Holding a greasy, charged face of thiamine pyrophosphokinase

What does a small protein need in order to hold a surface that is greasy in one place and charged in the next? That is the problem posed by this site on thiamine pyrophosphokinase, the enzyme that turns thiamine into its active cofactor. Exposed tryptophans and other nonpolar side chains call for close packing, while the lysines and acids around them call for partners of opposite charge. A binder has to satisfy both demands at once.

Everything here is computed, not measured: the structures are models, and a model's score rather than a laboratory test decides each outcome. Whether any of these designs really binds is unknown.

Target, thiamine pyrophosphokinase: MSSHHIVREKQEPALLVLGMNNFEEELLGQLLEWSPTVITTPDTAEKLNSFGIKVDWIIGDAAEGDLQSDVKLIPVNNDSLAVAALKFLTANSYPAVNIITDAPGLSEFLPYAAKINLVIFNSEQKIYPVTTGFSKWKPAGEQIEILTKSNTLQYSGLQSSKSGIYKTTADGFFNLQFEEPFLLIAEALN
Binder, starting design: MRRRYYQRLVAFFFELSEDEQQEFLQQLLDNRGDYDYQIEIRFLIRYLIREGRYDIAREIKRRL

Structure prediction before any mutation:
Amino acid sequence: MSSHHIVREKQEPALLVLGMNNFEEELLGQLLEWSPTVITTPDTAEKLNSFGIKVDWIIGDAAEGDLQSDVKLIPVNNDSLAVAALKFLTANSYPAVNIITDAPGLSEFLPYAAKINLVIFNSEQKIYPVTTGFSKWKPAGEQIEILTKSNTLQYSGLQSSKSGIYKTTADGFFNLQFEEPFLLIAEALN
Amino acid sequence: MRRRYYQRLVAFFFELSEDEQQEFLQQLLDNRGDYDYQIEIRFLIRYLIREGRYDIAREIKRRL
């Protein structure tokens, strides 16, 4: 059988690059090691091409200037670029997506947190949904931010510093217990 | 970038007794149902391989 079917590419997380200002090249390289389907915007496609990175999909109209010969387009249909990409990913049964963005807000991603596995990266933080019982090893003194409101949150291994902001108290696992379907947390990339 | 984080995690692990190391590995993998942890485990394995720690990398893979 010829292996012309593209389903195998959808088994790895997609990489959605909405913007990459000040994003570390080493982390980008690590995310690319999984051979993801790479989806980006017309403007960001030029930056990725300058790094020699092959782009599979561009959201919206084709970028002006040089295009890679095999690139495909995702129609926008009056959505934002982020929403158009997320609709495409969910409609095509991608199991997960790693998102690199310059956007300061999360409102466009939040409706998809329960629909597709996702992690969001900007230049400073990693942001992701977690389910109750989440536990993660961290060195002492690391900041953990919980971006979603919870009236049921219980935690260990953390010390609250102000509303929604915590620091790990020791080298070890911190733990979260809560009744909400998920919470969004953020942590520094360093 | 994240190299310091992995260095500290590995140092912490090797200060544990053998029984504590097994409990650590189990606890590390108990969260693999969350997508972030699946990514973190893949990054950890690649870090271990690059550092020549094939024994630990293999043990983590075996438990997945």

How does the starting binder sit on the target? It has three helices. Helix 1 places Y5, R8, L9 and F12 around the target's W137. Helix 2 adds F24, Q27 and N31, and a short loop holds G33 and D34. Helix 3 runs from Y35 past R50, crossing the target's lysines K126 and K136 and then its W34. In each round, mutations are made to the best design so far, called the parent, and kept only if the prediction improves.

Could Y5→W/D34→L cost the binder some of its grip on the target? In helix 1, Y5 packs on the target's W137, K138 and P139, and its side chain hydrogen-bonds to the backbone of W137. In the loop, D34 hydrogen-bonds to T131 and packs on F134.

Prediction: Yes, the grip loosens. W5 keeps the packing but not the hydrogen bond, and L34 packs on Y128 and F134 without bonding to T131. Lost polar contacts may be the reason, though the two mutations can't be separated. The parent stays.

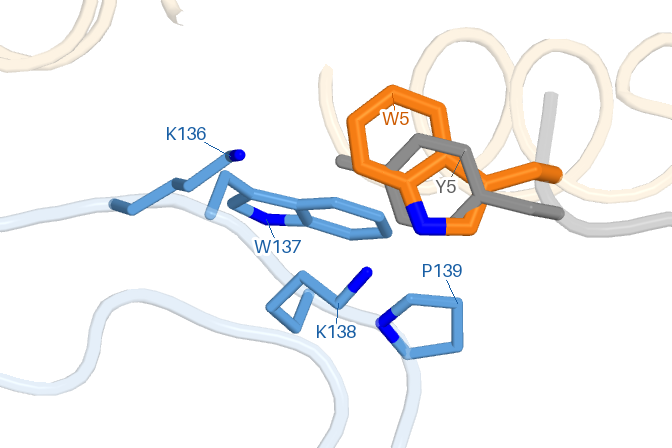
Close-up of Y5→W, with the old side chain gray, the new one orange and the target's K136, W137, K138 and P139 blue. In every panel, a dashed line is a polar contact in that particular model; the description keeps to bonds found in a majority of the models.

Is F12→H an upgrade? F12, in helix 1, packs on the target's W137 and D171.

Prediction: No, a downgrade. H12 still packs on W137 but loses D171. Histidine's ring is smaller and more polar than phenylalanine's, which probably suits this greasy contact less well. The parent keeps F12.

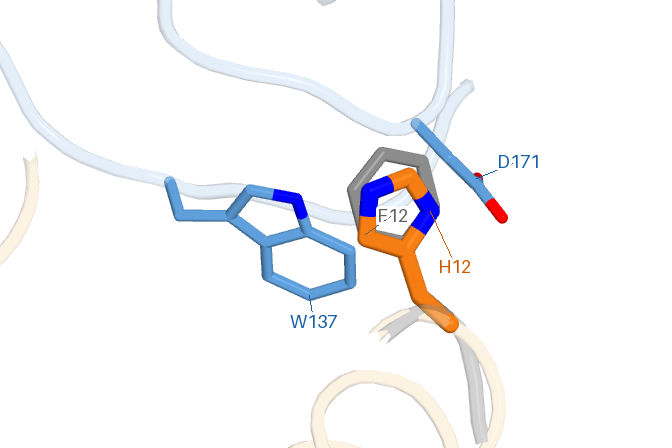
Close-up of F12→H beside the target's W137 and D171.

Is the F43→L/R50→K variant a poorer binder of the target than the parent? Both residues are in helix 3. F43 packs on the target's L27, Q30 and W34, and R50 forms a salt bridge with E33.

Prediction: Yes, a poorer binder. L43 makes only slight contact with Q30, and K50 has no lasting contact at all. The loss of a large aromatic side chain next to W34 may matter, but the salt bridge goes too, so neither mutation can be blamed alone. The parent is unchanged.

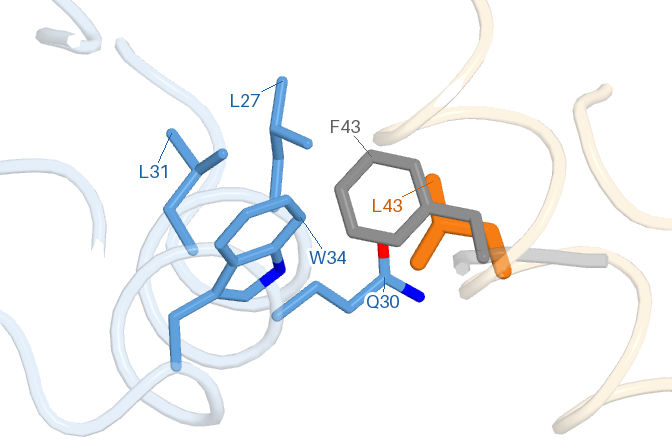
Close-up of F43→L beside the target's L27, Q30, L31 and W34.

Does the I39→F variant enhance binding of the binder to the target? I39, in helix 3, packs on the target's W34 and V119.

Prediction: No, it reduces binding. F39 packs on L31 and W34 but gives up V119, and D34 loses its hydrogen bond to T131. The ring is probably too bulky to fit here without disturbing its neighbors. I39 stays in the parent.

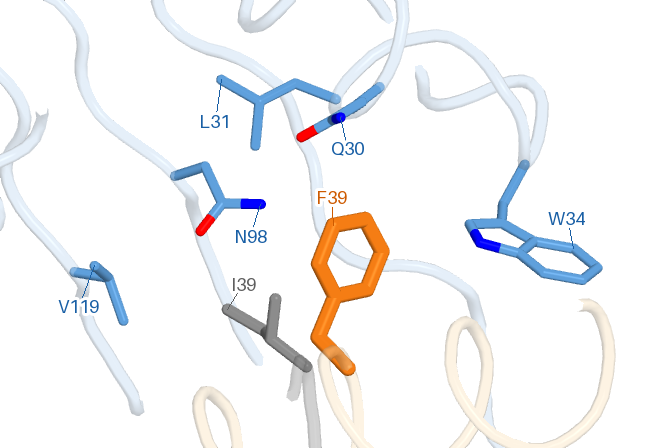
Close-up of I39→F beside the target's Q30, L31, W34, N98 and V119.

Could F24→Y cost the binder some of its grip? F24, in helix 2, packs on the target's W137 and F173. The mutation adds one hydroxyl group to the ring.

Prediction: Yes, the grip loosens, and by a lot. Y24 still packs on F173 but not on W137, while N31 loses its contacts with S135 and D34 its bond to T131. A likely reason is that the polar hydroxyl fits poorly between nonpolar rings. F24 stays.

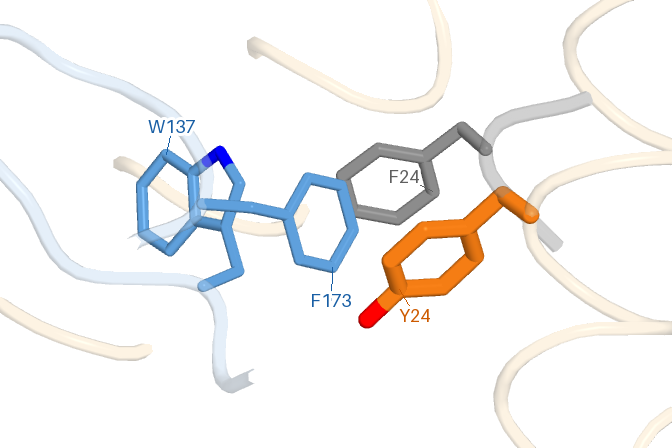
Close-up of F24→Y beside the target's W137 and F173.

Is Y37→F an upgrade? Y37, in helix 3, packs on the target's K136. This mutation removes a hydroxyl group.

Prediction: Yes, an upgrade. Oddly, F37 has no lasting contact with the target, so the contacts don't explain the gain. F37 is carried forward in the new parent.

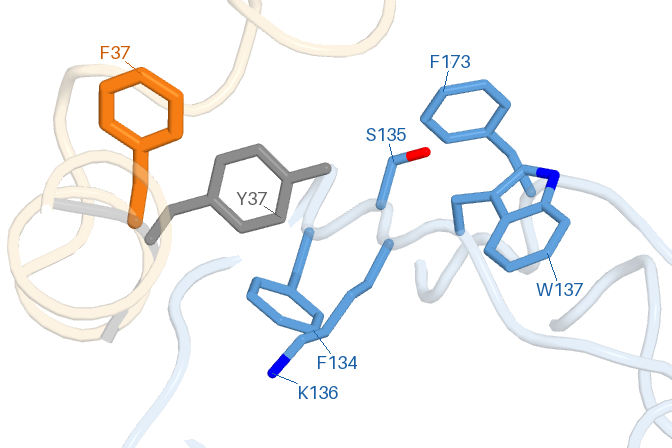
Close-up of Y37→F beside the target's F134, S135, K136, W137 and F173.

Is the G33→F variant a poorer binder than the parent? G33 sits in the loop between helices 2 and 3 and has no lasting contact with the target.

Prediction: Yes, a far poorer binder. F33 does pack on P13, P95, A96 and N117, but the whole binder shifts, and Y5 loses its hydrogen bond to the backbone of W137. A large side chain in this tight spot probably pushes the binder out of place. The parent keeps G33.

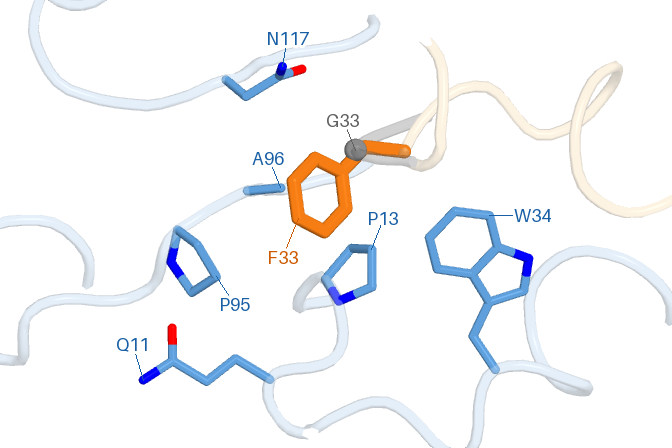
Close-up of G33→F, the old binder laid onto the new pose, with the target's Q11, P13, W34, P95, A96 and N117.

Does the I39→M variant enhance binding? The parent's I39 again starts out packed on the target's W34 and V119.

Prediction: No, binding is unaltered. M39 packs on V119 and F121 instead of W34. Methionine is nonpolar and flexible, so it can probably find new neighbors at little cost. The parent keeps I39.

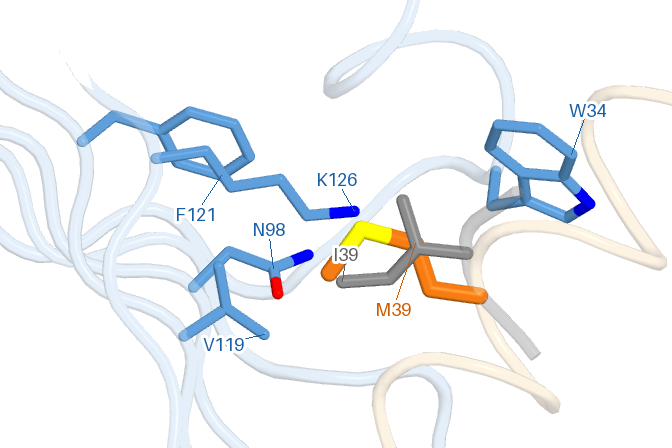
Close-up of I39→M beside the target's W34, N98, V119, F121 and K126.

Could L9→M/D34→N cost the binder some of its grip? L9, in helix 1, packs on the target's W137. D34, in the loop, packs on F134 and hydrogen-bonds to both the side chain and the backbone of T131.

Prediction: No, the grip tightens. M9 still packs on W137, and N34 keeps every contact D34 had. N31 gains a hydrogen bond to S135, which may help, but the contacts don't show which mutation deserves the credit. M9 and N34 join F37 in the new parent.

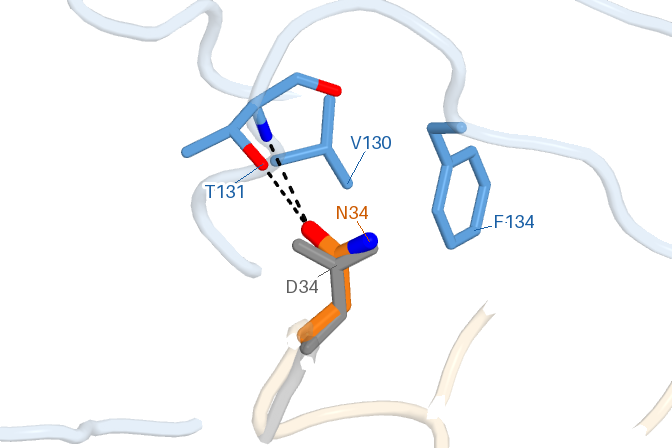
Close-up of D34→N beside the target's V130, T131 and F134.

Is E40→I an upgrade? E40, in helix 3, forms salt bridges with the target's K126 and K136 and packs on K136.

Prediction: No, a severe downgrade. I40 has no lasting contact, and the binder shifts on the target. An uncharged side chain can't pair with the two lysines, which is the likely reason. E40 stays.

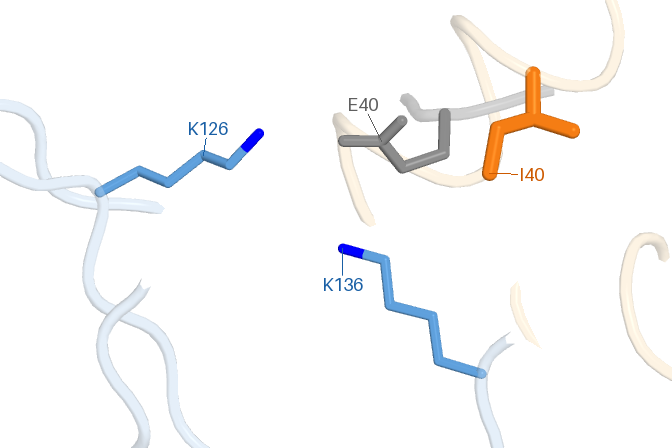
Close-up of E40→I beside the target's K126 and K136.

Is the L28→K/R42→S variant a poorer binder than the parent? L28, in helix 2, only grazes the target's F173. R42, in helix 3, forms a salt bridge with E12 and packs on W34.

Prediction: Yes, a far poorer binder. K28 touches nothing lastingly, S42 scarcely reaches W34, and the binder shifts, costing Y5 its contacts with W137. Serine is too short and uncharged to replace arginine's pairing with E12, but K28 may share the blame. The parent stands.

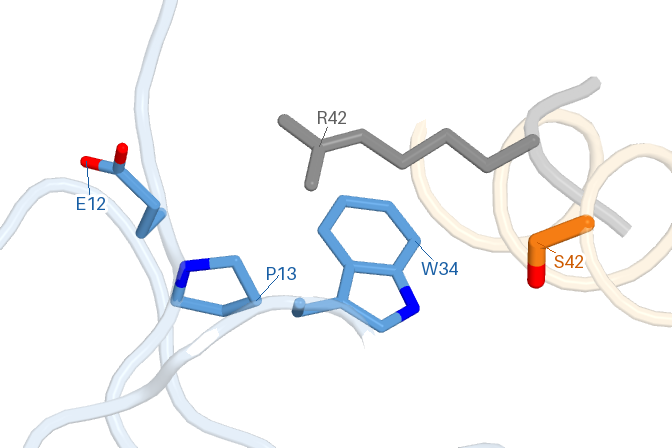
Close-up of R42→S beside the target's E12, P13 and W34.

Does the R46→E variant enhance binding? R46, in helix 3, packs on the target's Q30 and E33 and forms a salt bridge with E33. The mutation reverses its charge.

Prediction: No, binding is unaltered. E46 now sits near E33, which has the same charge, but it hydrogen-bonds to W34. That new bond may offset the lost salt bridge. The parent keeps R46.

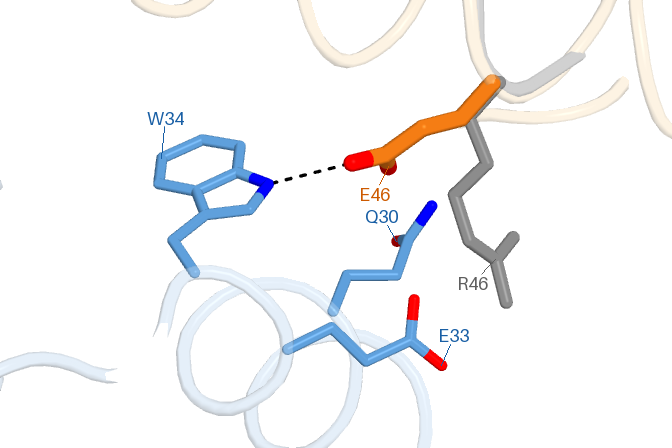
Close-up of R46→E beside the target's Q30, E33 and W34.

Could E40→A cost the binder some of its grip? E40 is once more the residue paired with the target's K126 and K136, and alanine is smaller than isoleucine.

Prediction: Yes, the grip loosens greatly. A40 has no lasting contact, and the binder shifts again. Since a small and a larger nonpolar side chain both fail here, the missing negative charge is the likely cause. E40 remains.

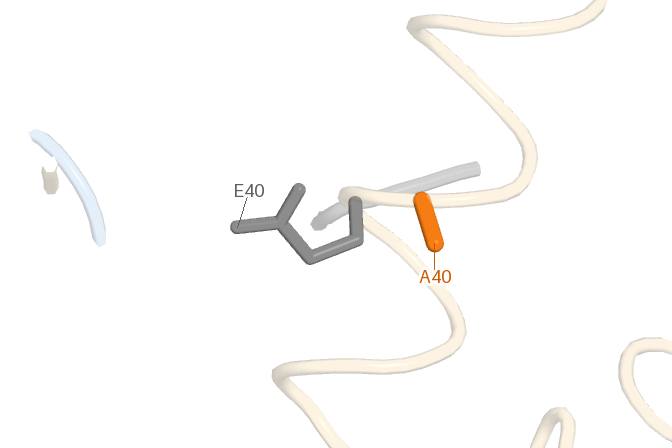
Close-up of E40→A, the old binder laid onto the new pose, with no target residue close enough to be drawn.

Is Y35→S an upgrade? Y35, at the start of helix 3, packs on the target's P13, A96, N117, L118 and V119 and hydrogen-bonds to N98.

Prediction: No, a downgrade. S35 packs on N117 and P129 and bonds to the backbone of L118, while I39 picks up some new packing. Serine is probably too small to fill the space left by the aromatic ring. Y35 stays.

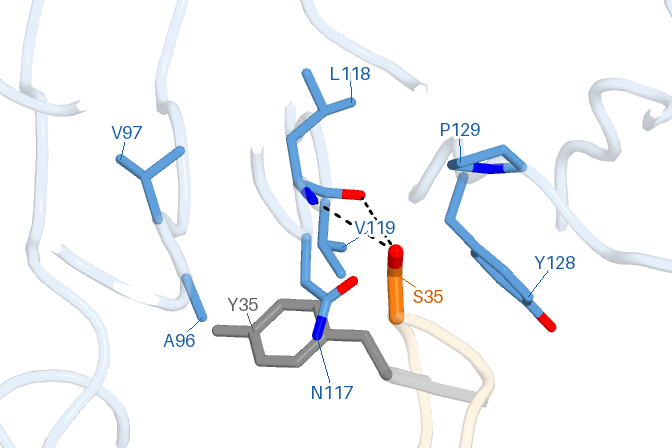
Close-up of Y35→S beside the target's A96, V97, N117, L118, V119, Y128 and P129.

Is the N31→F/D36→S variant a poorer binder than the parent? N31, in helix 2, packs on the target's S135 and hydrogen-bonds to its side chain and backbone. D36, in helix 3, forms salt bridges with K126 and K136 and packs on Y128, though it also lies near the like-charged E187.

Prediction: Yes, a far poorer binder. F31 packs on G133, F134 and S135, but S36 keeps only Y128, and N34 loses its bonds to T131. Losing the charge at position 36 may weigh heavily, though the pair can't be untangled. The parent is unchanged.

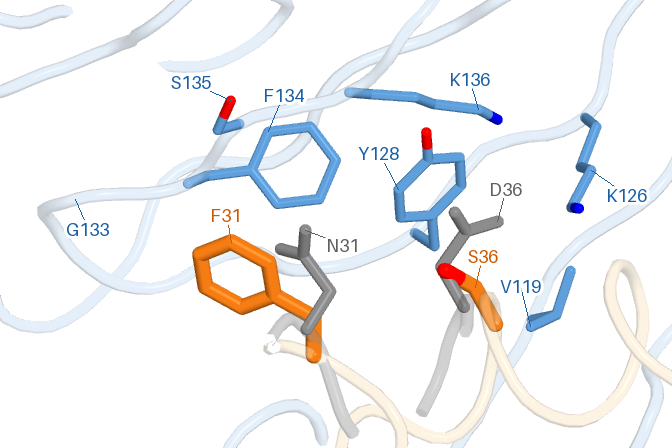
Close-up of N31→F/D36→S beside the target's V119, K126, Y128, G133, F134, S135 and K136.

Does the R8→M variant enhance binding? R8, in helix 1, packs on the target's W137 and P139 and forms a salt bridge with D171.

Prediction: No, binding is unaltered. M8 keeps the packing and loses the salt bridge, which suggests that the packing matters more here than the charge. The parent keeps R8.

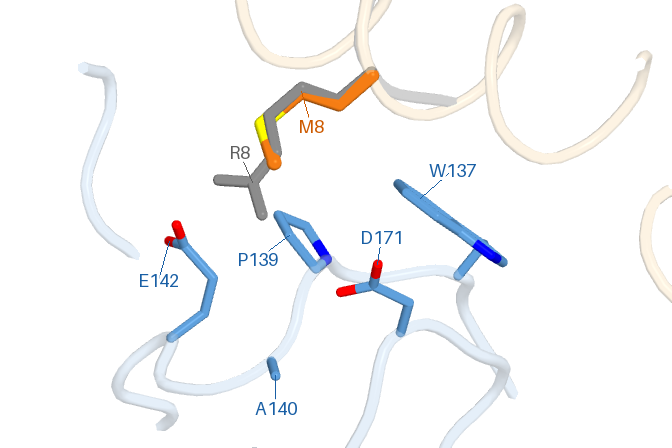
Close-up of R8→M beside the target's W137, P139, A140, E142 and D171.

Could F24→V/N31→D cost the binder some of its grip? F24 packs on the target's W137 and F173, and N31 packs on S135 and bonds to its side chain and backbone.

Prediction: Yes, the grip loosens greatly. V24 reaches only F173, D31 loses the bond to the backbone of S135, and N34 loses its bonds to T131. Valine is smaller than phenylalanine and has no ring, a plausible cause, but D31 may contribute. The parent stands.

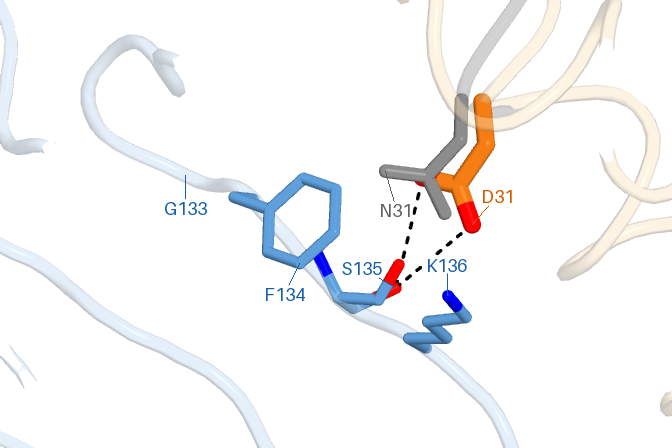
Close-up of N31→D beside the target's G133, F134, S135 and K136.

Which design comes out on top? It is the parent carrying Y37→F, L9→M and D34→N, predicted to be a far better binder than the starting design.

Binder, final design: MRRRYYQRMVAFFFELSEDEQQEFLQQLLDNRGNYDFQIEIRFLIRYLIREGRYDIAREIKRRL

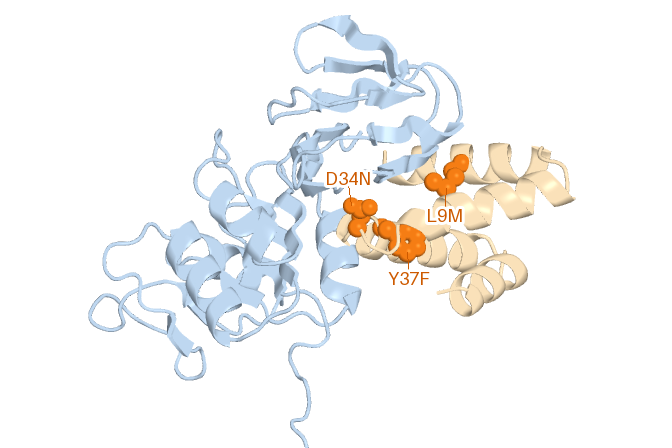
The whole final complex, target pale blue and binder pale orange, with the side chains that differ from the start as orange spheres.

So what does this target want from a binder? Around W137 and F173, the predictions favor plain aromatic rings at positions 12 and 24: histidine at 12 does worse, and even one added hydroxyl at 24 does much worse. Near K126 and K136 they favor a negative charge at position 40, where both nonpolar replacements fail badly. An acid at 36 probably helps too, but its loss was tested only alongside another mutation.

Position 35 favors a large aromatic side chain that can also hydrogen-bond. Position 39, near W34 and V119, accepts isoleucine or methionine but not the bulkier phenylalanine. Position 33 should stay small. Phenylalanine is preferred to tyrosine at 37, for reasons the contacts don't reveal.

Other positions are less certain because their mutations came in pairs. The predictions are consistent with keeping tyrosine at 5, asparagine at 31 and 34, arginine at 42 and phenylalanine at 43, and with methionine at 9. Positions 8 and 46 look tolerant, since each loses a salt bridge at no predicted cost. The mistakes to avoid are removing the charge that faces the lysines, putting polar groups among the aromatic rings, and forcing bulk into the loop.